The target is a carrier domain-containing protein from Actinomycetes, possibly a single domain of it: MNEFTLSDLEEILSAASGTDEPVELGGERADAPFAELGLDSLAILELCGRLERRYGVSVADDAVAEMPTPAAAVAYVNALLAKARA

The starting design was a 93-residue minibinder: SIMDVIIAEAKERLRIALRLLKKIARAMNKLEDKGIYDDNYYELEDIQEDVEDIIRELDRAIWYRTPTEKSVEEIDKELEKLSEAFEKVAAKL

Structure prediction before any mutation:
């Protein structure tokens, strides 16, 4: 089973960022709100667009609200991918 | 508190702005998929930029627990204008 991981999330968000610094989401940071990690609503909406392109899926209009933390985002994407395979 | 009310009002507008932005992005993506970068595409890009500016103001107000620089009523009017501008362009597509 191919699961979406925190590492996959880091890769996508690092590629989407406007800086050279990689996005680090591991450990306790995975449970911190994205805003505390310097990632605003526009960054998370960009993530949604990248997920749609990468996995060929449709992300809900209100998905940003469903992903307040990296852990929540990983869970959301895995649920989305599982639903798409059904 | 008064700040809790202000933050709740900003969050409501943020949800509205994010929905509009997603509609715009979907329209632009369809044009991009067809290789179409005409006046309509660039008008959508301009509208997108204005909605993004509102989102940034709302994000900052919510995160730092400060009032928005524009009143919520002004933000509502701007979002209405931007939504109408989007619909006008979308009708041409």
């Amino acid at each position: 089973m191919n699961e979406f991981t925190l590492s996959d999330l880091e890769e996508i968000l690092s590629a989407a960022s406007g800086t050279d610094e990689p996005v680090e989401l591991g450990g306790e940071r995975a449970d911190a709100p994205f805003a505390e990690l310097g990632l605003d609503s526009l960054a998370i909406l960009e993530l949604c667009g990248r997920l749609e392109r990468r996995y060929g899926v449709s992300v809900a209009d209100d998905a940003v609200a469903e992903m307040p933390t990296p852990a929540a985002a990983v869970a959301y994407v895995n649920a989305l991918l599982a639903k798409a395979r059904a | 508190s008064i700040m809790d009310v202000i933050i709740a009002e900003a969050k409501e507008r943020l949800r509205i702005a994010l929905r509009l932005l997603k509609k715009i992005a979907r329209a632009m993506n369809k044009l991009e998929d067809k290789g179409i970068y005409d006046d309509n595409y660039y008008e959508l890009e301009d509208i997108q930029e204005d909605v993004e500016d509102i989102i940034r103001e709302l994000d900052r107000a919510i995160w730092y627990r400060t009032p928005t620089e524009k009143s919520v009523e002004e933000i509502d009017k701007e979002l209405e204008k931007l939504s109408e501008a989007f619909e006008k362009v979308a009708a041409k597509l």

The site combined a nonpolar patch on the target (Leu42, Leu45, Val64) with Ser41 and several acidic residues (Asp40, Glu52, Asp61). Binder helix 1 lay against Leu45, Val64 and the loop carrying Asp61, while helix 2 met the target around Ala35, Ser41 and Leu42. All structures and effects on binding described here are computed, so they are plausible estimates rather than measurements.

## Variant 1: K22N

Lys22, on binder helix 1, formed a salt bridge with target Glu52, hydrogen-bonded to the backbone of Val59 and rested against Asp61. With asparagine there, the variant ranked lower than the start. It could not be placed reliably on the target, perhaps because the shorter side chain lacked the necessary reach.

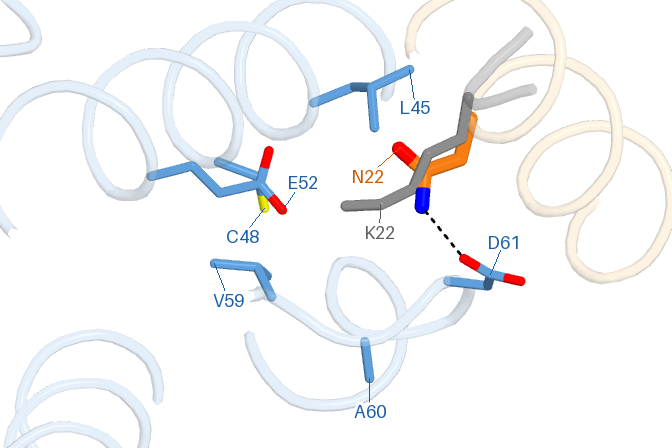
K22N, with the old side chain in gray, the new one in orange and target residues, including Glu52, Val59 and Asp61, in blue. These views use one predicted model apiece and draw its polar contacts as dashes; some don't hold up in repeat predictions, and the text doesn't count them.

## Variant 2: K22D

Aspartate replaced the same lysine, reversing the charge facing target Glu52 and Asp61. Predicted binding was weaker than for the start, and no dependable complex emerged. Aspartate is about as short as asparagine, and the target's acids may also have repelled it.

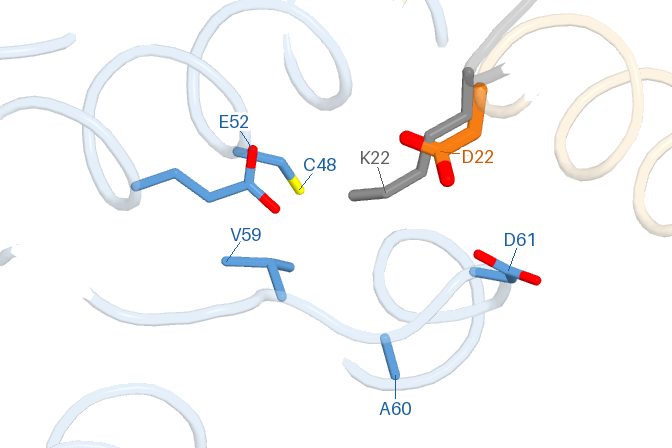
K22D beside target Cys48, Glu52, Val59, Ala60 and Asp61.

## Variant 3: D59N

Asp59, on binder helix 2, hydrogen-bonded to the backbone and side chain of target Ser41, close to the like charge of Asp40. The swap to neutral asparagine was predicted to weaken binding relative to the start. The binder's position became uncertain. A carboxylate is a stronger hydrogen-bond acceptor than an amide, which probably mattered more than any repulsion from Asp40.

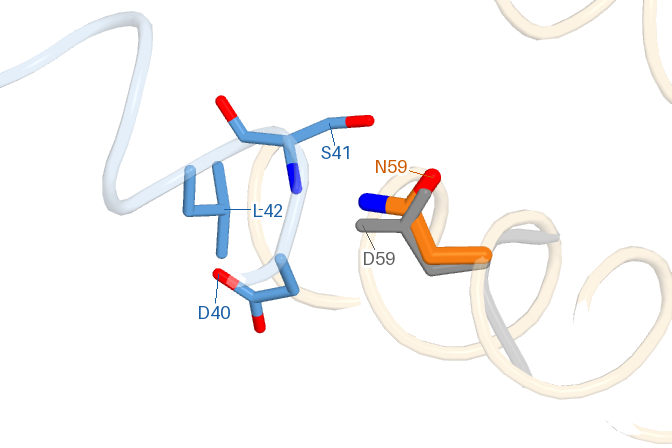
D59N overlaid on the earlier design's pose, with target Asp40, Ser41 and Leu42.

## Variant 4: L18V

Valine replaced binder Leu18, which nestled against target Ser41, Leu45 and Val64. This gave a poorer predicted binder than the start, without a well-defined placement. Valine is still nonpolar, but it was probably too short to fill the same space.

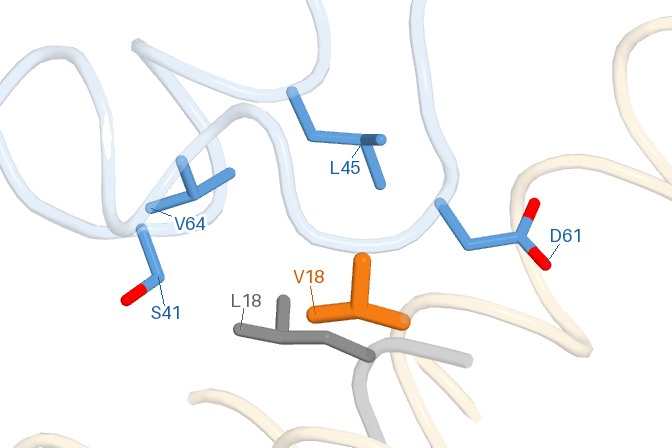
L18V among target Ser41, Leu45, Asp61 and Val64.

## Variant 5: I55V

Binder Ile55, on helix 2, lay against target Leu42, and the swap trimmed it by one carbon. The variant ranked far higher than the start and became the best design so far. Val55 touched the same leucine, so the contacts do not explain the large gain. The smaller side chain may have let the helix settle more comfortably.

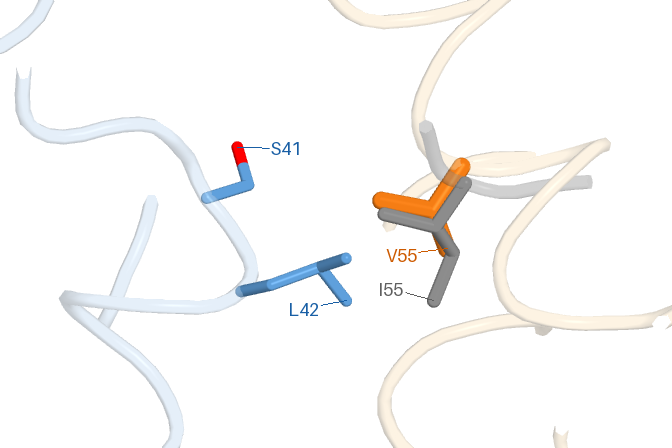
I55V next to target Ser41 and Leu42.

## Variant 6: L18R

With I55V carried forward, arginine took the place of binder Leu18 against target Ser41, Leu45 and Val64. Predicted binding was far weaker than for the best design so far. No convincing bound arrangement was found, likely because burying a long, charged side chain on a mostly nonpolar surface is costly.

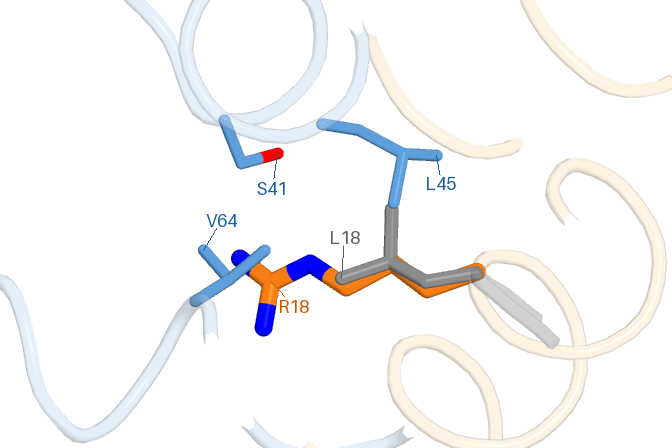
L18R with target Ser41, Leu45 and Val64.

## Variant 7: W63L

Binder Trp63, on helix 2, covered target Pro33, Ala35 and Glu36. Swapping it for leucine was predicted to strengthen binding, and W63L joined I55V in the best design so far. Leu63 touched only Ala35. The wider coverage of the tryptophan ring seems to have been dispensable, though the contacts leave the gain unexplained.

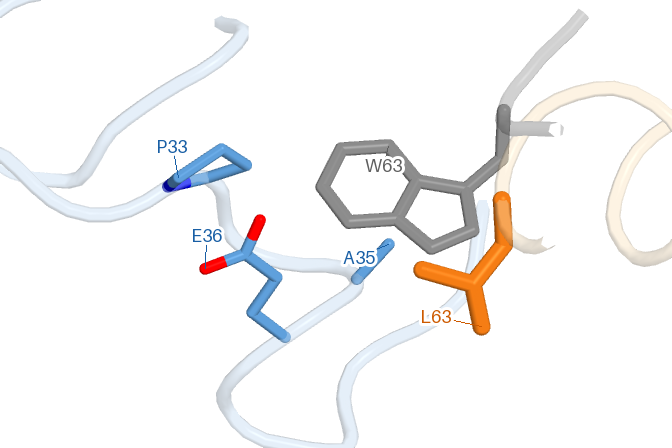
W63L near target Pro33, Ala35 and Glu36.

## Variant 8: R19A

Binder Arg19, which leaned on target Asp61, was cut back to alanine. The variant ranked about level with the best design so far, and arginine was retained. Ala19 made no consistent contact with the target, suggesting that the original contact contributed little.

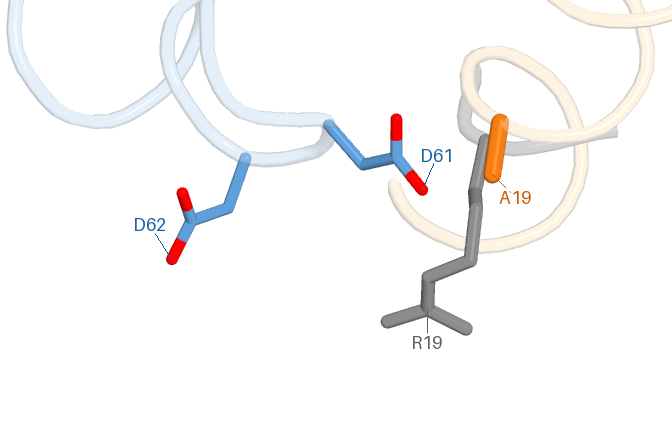
R19A alongside target Asp61 and Asp62.

## Variant 9: R56D

Binder Arg56 lay along target Leu42. Aspartate in its place made a poorer predicted binder than the best design so far. Asp56 lost the leucine contact and sat near target Asp40, so reduced packing and charge repulsion may both have played a part.

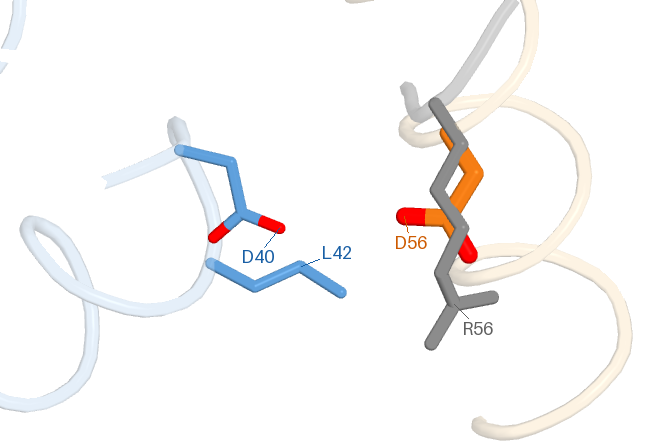
R56D with target Asp40 and Leu42.

## Variant 10: R15P

Proline replaced Arg15, a residue of binder helix 1 with no persistent target contact. The variant ranked lower than the best design so far. Pro15 did not engage the target either. Because proline lacks the backbone NH needed for helical hydrogen bonding, it may have disturbed the helix that presents Leu18 and its neighbours.

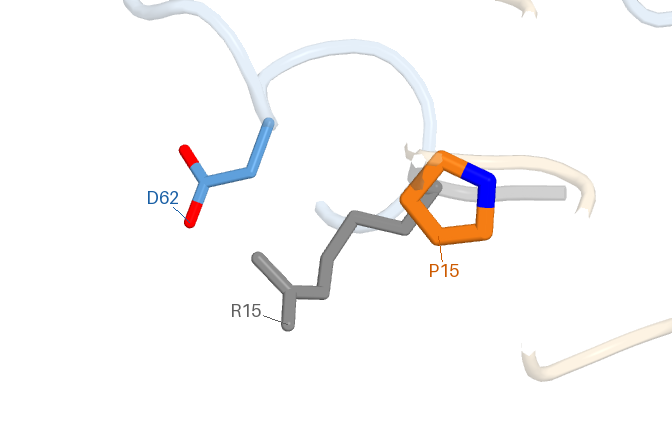
R15P shown with target Asp62.

## Variant 11: L21E

Binder Leu21, on helix 1, made a nonpolar contact with target Leu45. The swap to glutamate was predicted to weaken binding greatly compared with the best design so far. The binder had no reliable position afterwards, probably because a leucine surface cannot compensate a carboxylate for losing its surrounding water.

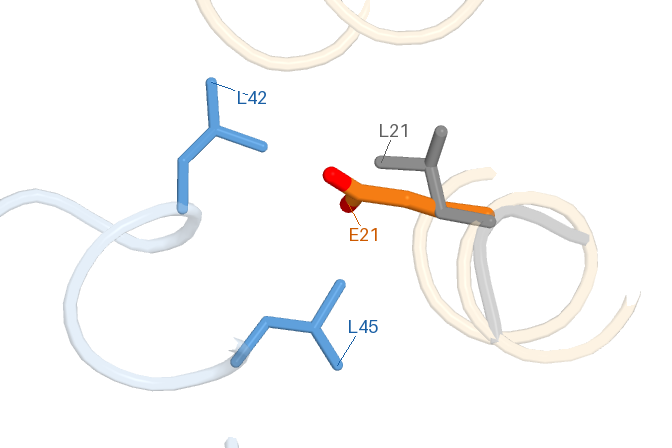
L21E superimposed on the earlier design's pose, with target Leu42 and Leu45.

## Variant 12: K22D

This swap was repeated on the design carrying I55V and W63L, where binder Lys22 formed salt bridges with target Glu52 and Asp61 and hydrogen-bonded to the backbone of Val59 and Ala60. The variant ranked lower than that design. Asp22 only grazed Asp61, consistent with a side chain too short for the site and unsuited to its acidic surroundings.

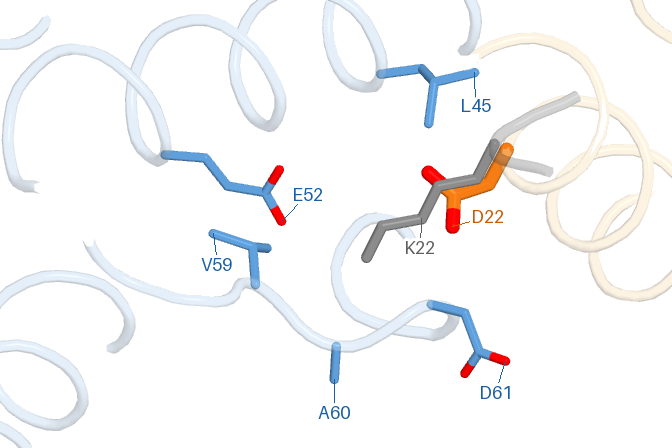
K22D among target Leu45, Glu52, Val59, Ala60 and Asp61.

## Variant 13: D59N

Asparagine again replaced binder Asp59, which was still hydrogen-bonded to target Ser41 beside Asp40. Predicted binding was far weaker than for the best design so far, and the complex was poorly defined. The swaps at binder positions 55 and 63 had apparently not removed the need for this carboxylate.

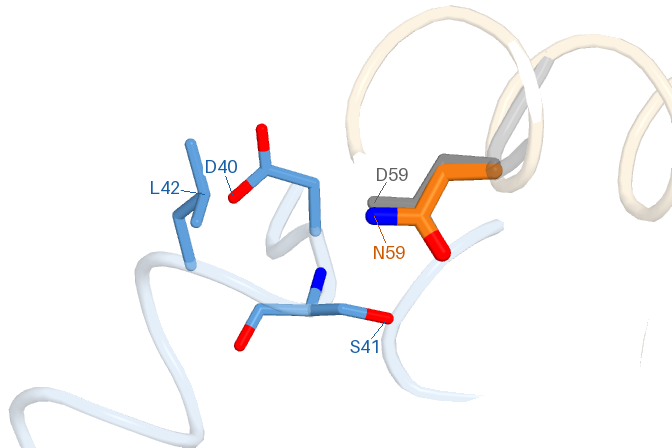
D59N laid over the earlier design's pose, beside target Asp40, Ser41 and Leu42.

## Variant 14: K22M

Methionine replaced binder Lys22, whose polar contacts reached target Glu52, Asp61 and the backbone of Val59 and Ala60. The result was a better predicted binder, and K22M was added to the best design so far. Met22 fitted against target Leu45, Cys48, Val59 and Asp61. Nonpolar packing may have outweighed the lost salt bridges, which often contribute little when exposed to water. Taken with the asparagine and aspartate variants, this suggests that reach mattered more here than positive charge.

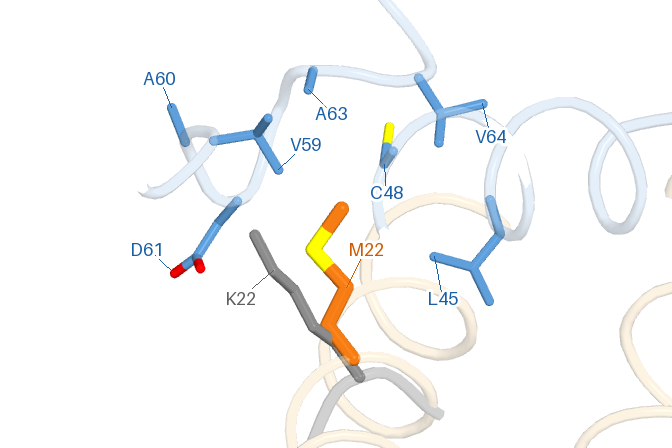
K22M with target residues including Leu45, Cys48, Val59 and Asp61.

## Variant 15: D59A

Alanine removed the carboxylate through which binder Asp59 hydrogen-bonded to target Ser41, near Asp40. The variant ranked far lower than the best design so far and had no trustworthy placement. As with asparagine, relieving the like-charge pairing seemingly could not make up for disrupting the bonds to Ser41.

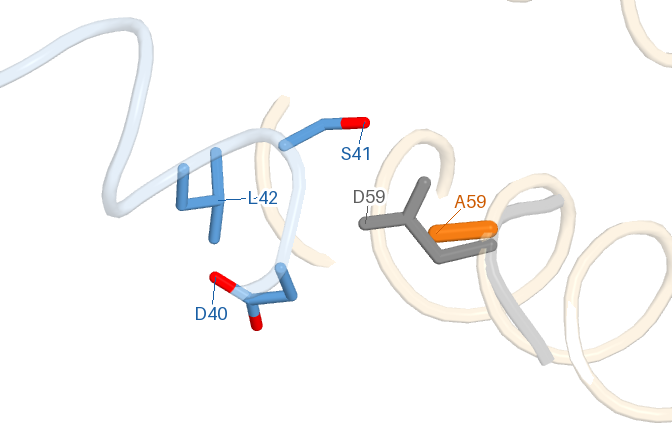
D59A overlaid on the earlier design's pose, with target Asp40, Ser41 and Leu42.

## Variant 16: L63F

In the best design so far, binder Leu63 only brushed target Ala35. Phenylalanine left predicted binding essentially unchanged, so leucine stayed. Phe63 lay against Ala35 and Glu36, which suggests that extra contact in this area was worth little.

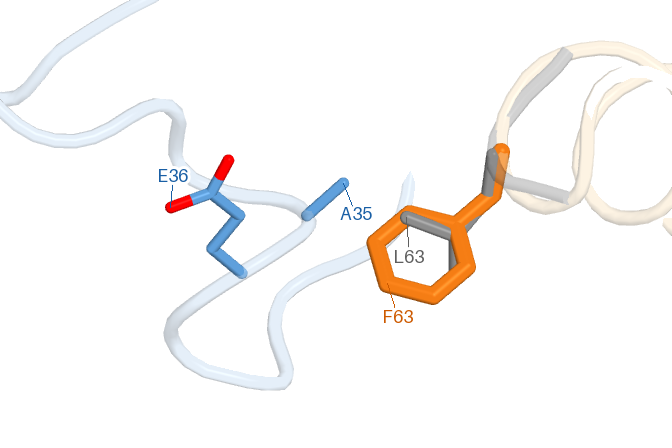
L63F next to target Ala35 and Glu36.

## The best design overall

The best design carried I55V, W63L and K22M, and ranked far higher than the start: SIMDVIIAEAKERLRIALRLLMKIARAMNKLEDKGIYDDNYYELEDIQEDVEDIVRELDRAILYRTPTEKSVEEIDKELEKLSEAFEKVAAKL

Its interface was predicted with confidence. Binder Arg26, originally paired with target Asp61, now formed a salt bridge with Glu52 and a hydrogen bond to the Val59 backbone, contacts that had belonged to binder Lys22.

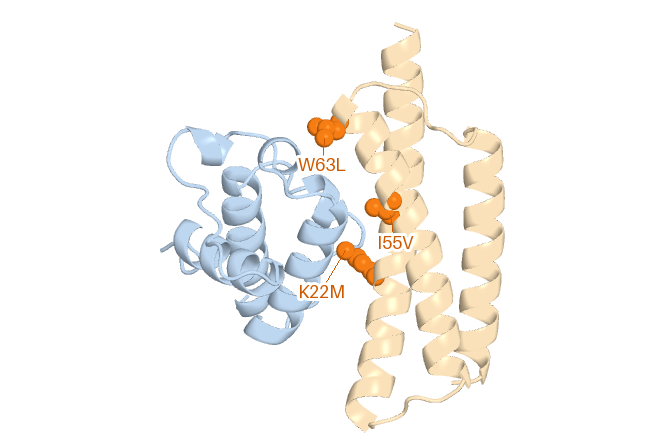
The whole final complex, with the target in pale blue, the binder in pale orange and side chains that differ from the start as orange spheres.

## What this target wants from a binder

On binder helix 1, the predictions favored nonpolar side chains long enough to reach the surface around target Leu45 and Val64: leucine at 18 and 21, and methionine at 22. On helix 2, they favored aspartate at 59 to hydrogen-bond with target Ser41, with valine at 55 and arginine at 56 against target Leu42. Binder position 63 did better with leucine than tryptophan and accepted phenylalanine, while position 19 tolerated alanine.

The predictions argued against shortening binder Leu18, placing charges at 18 or 21, using short polar residues at 22, adding an acid at 56, putting proline at 15 in helix 1, or removing the carboxylate at 59.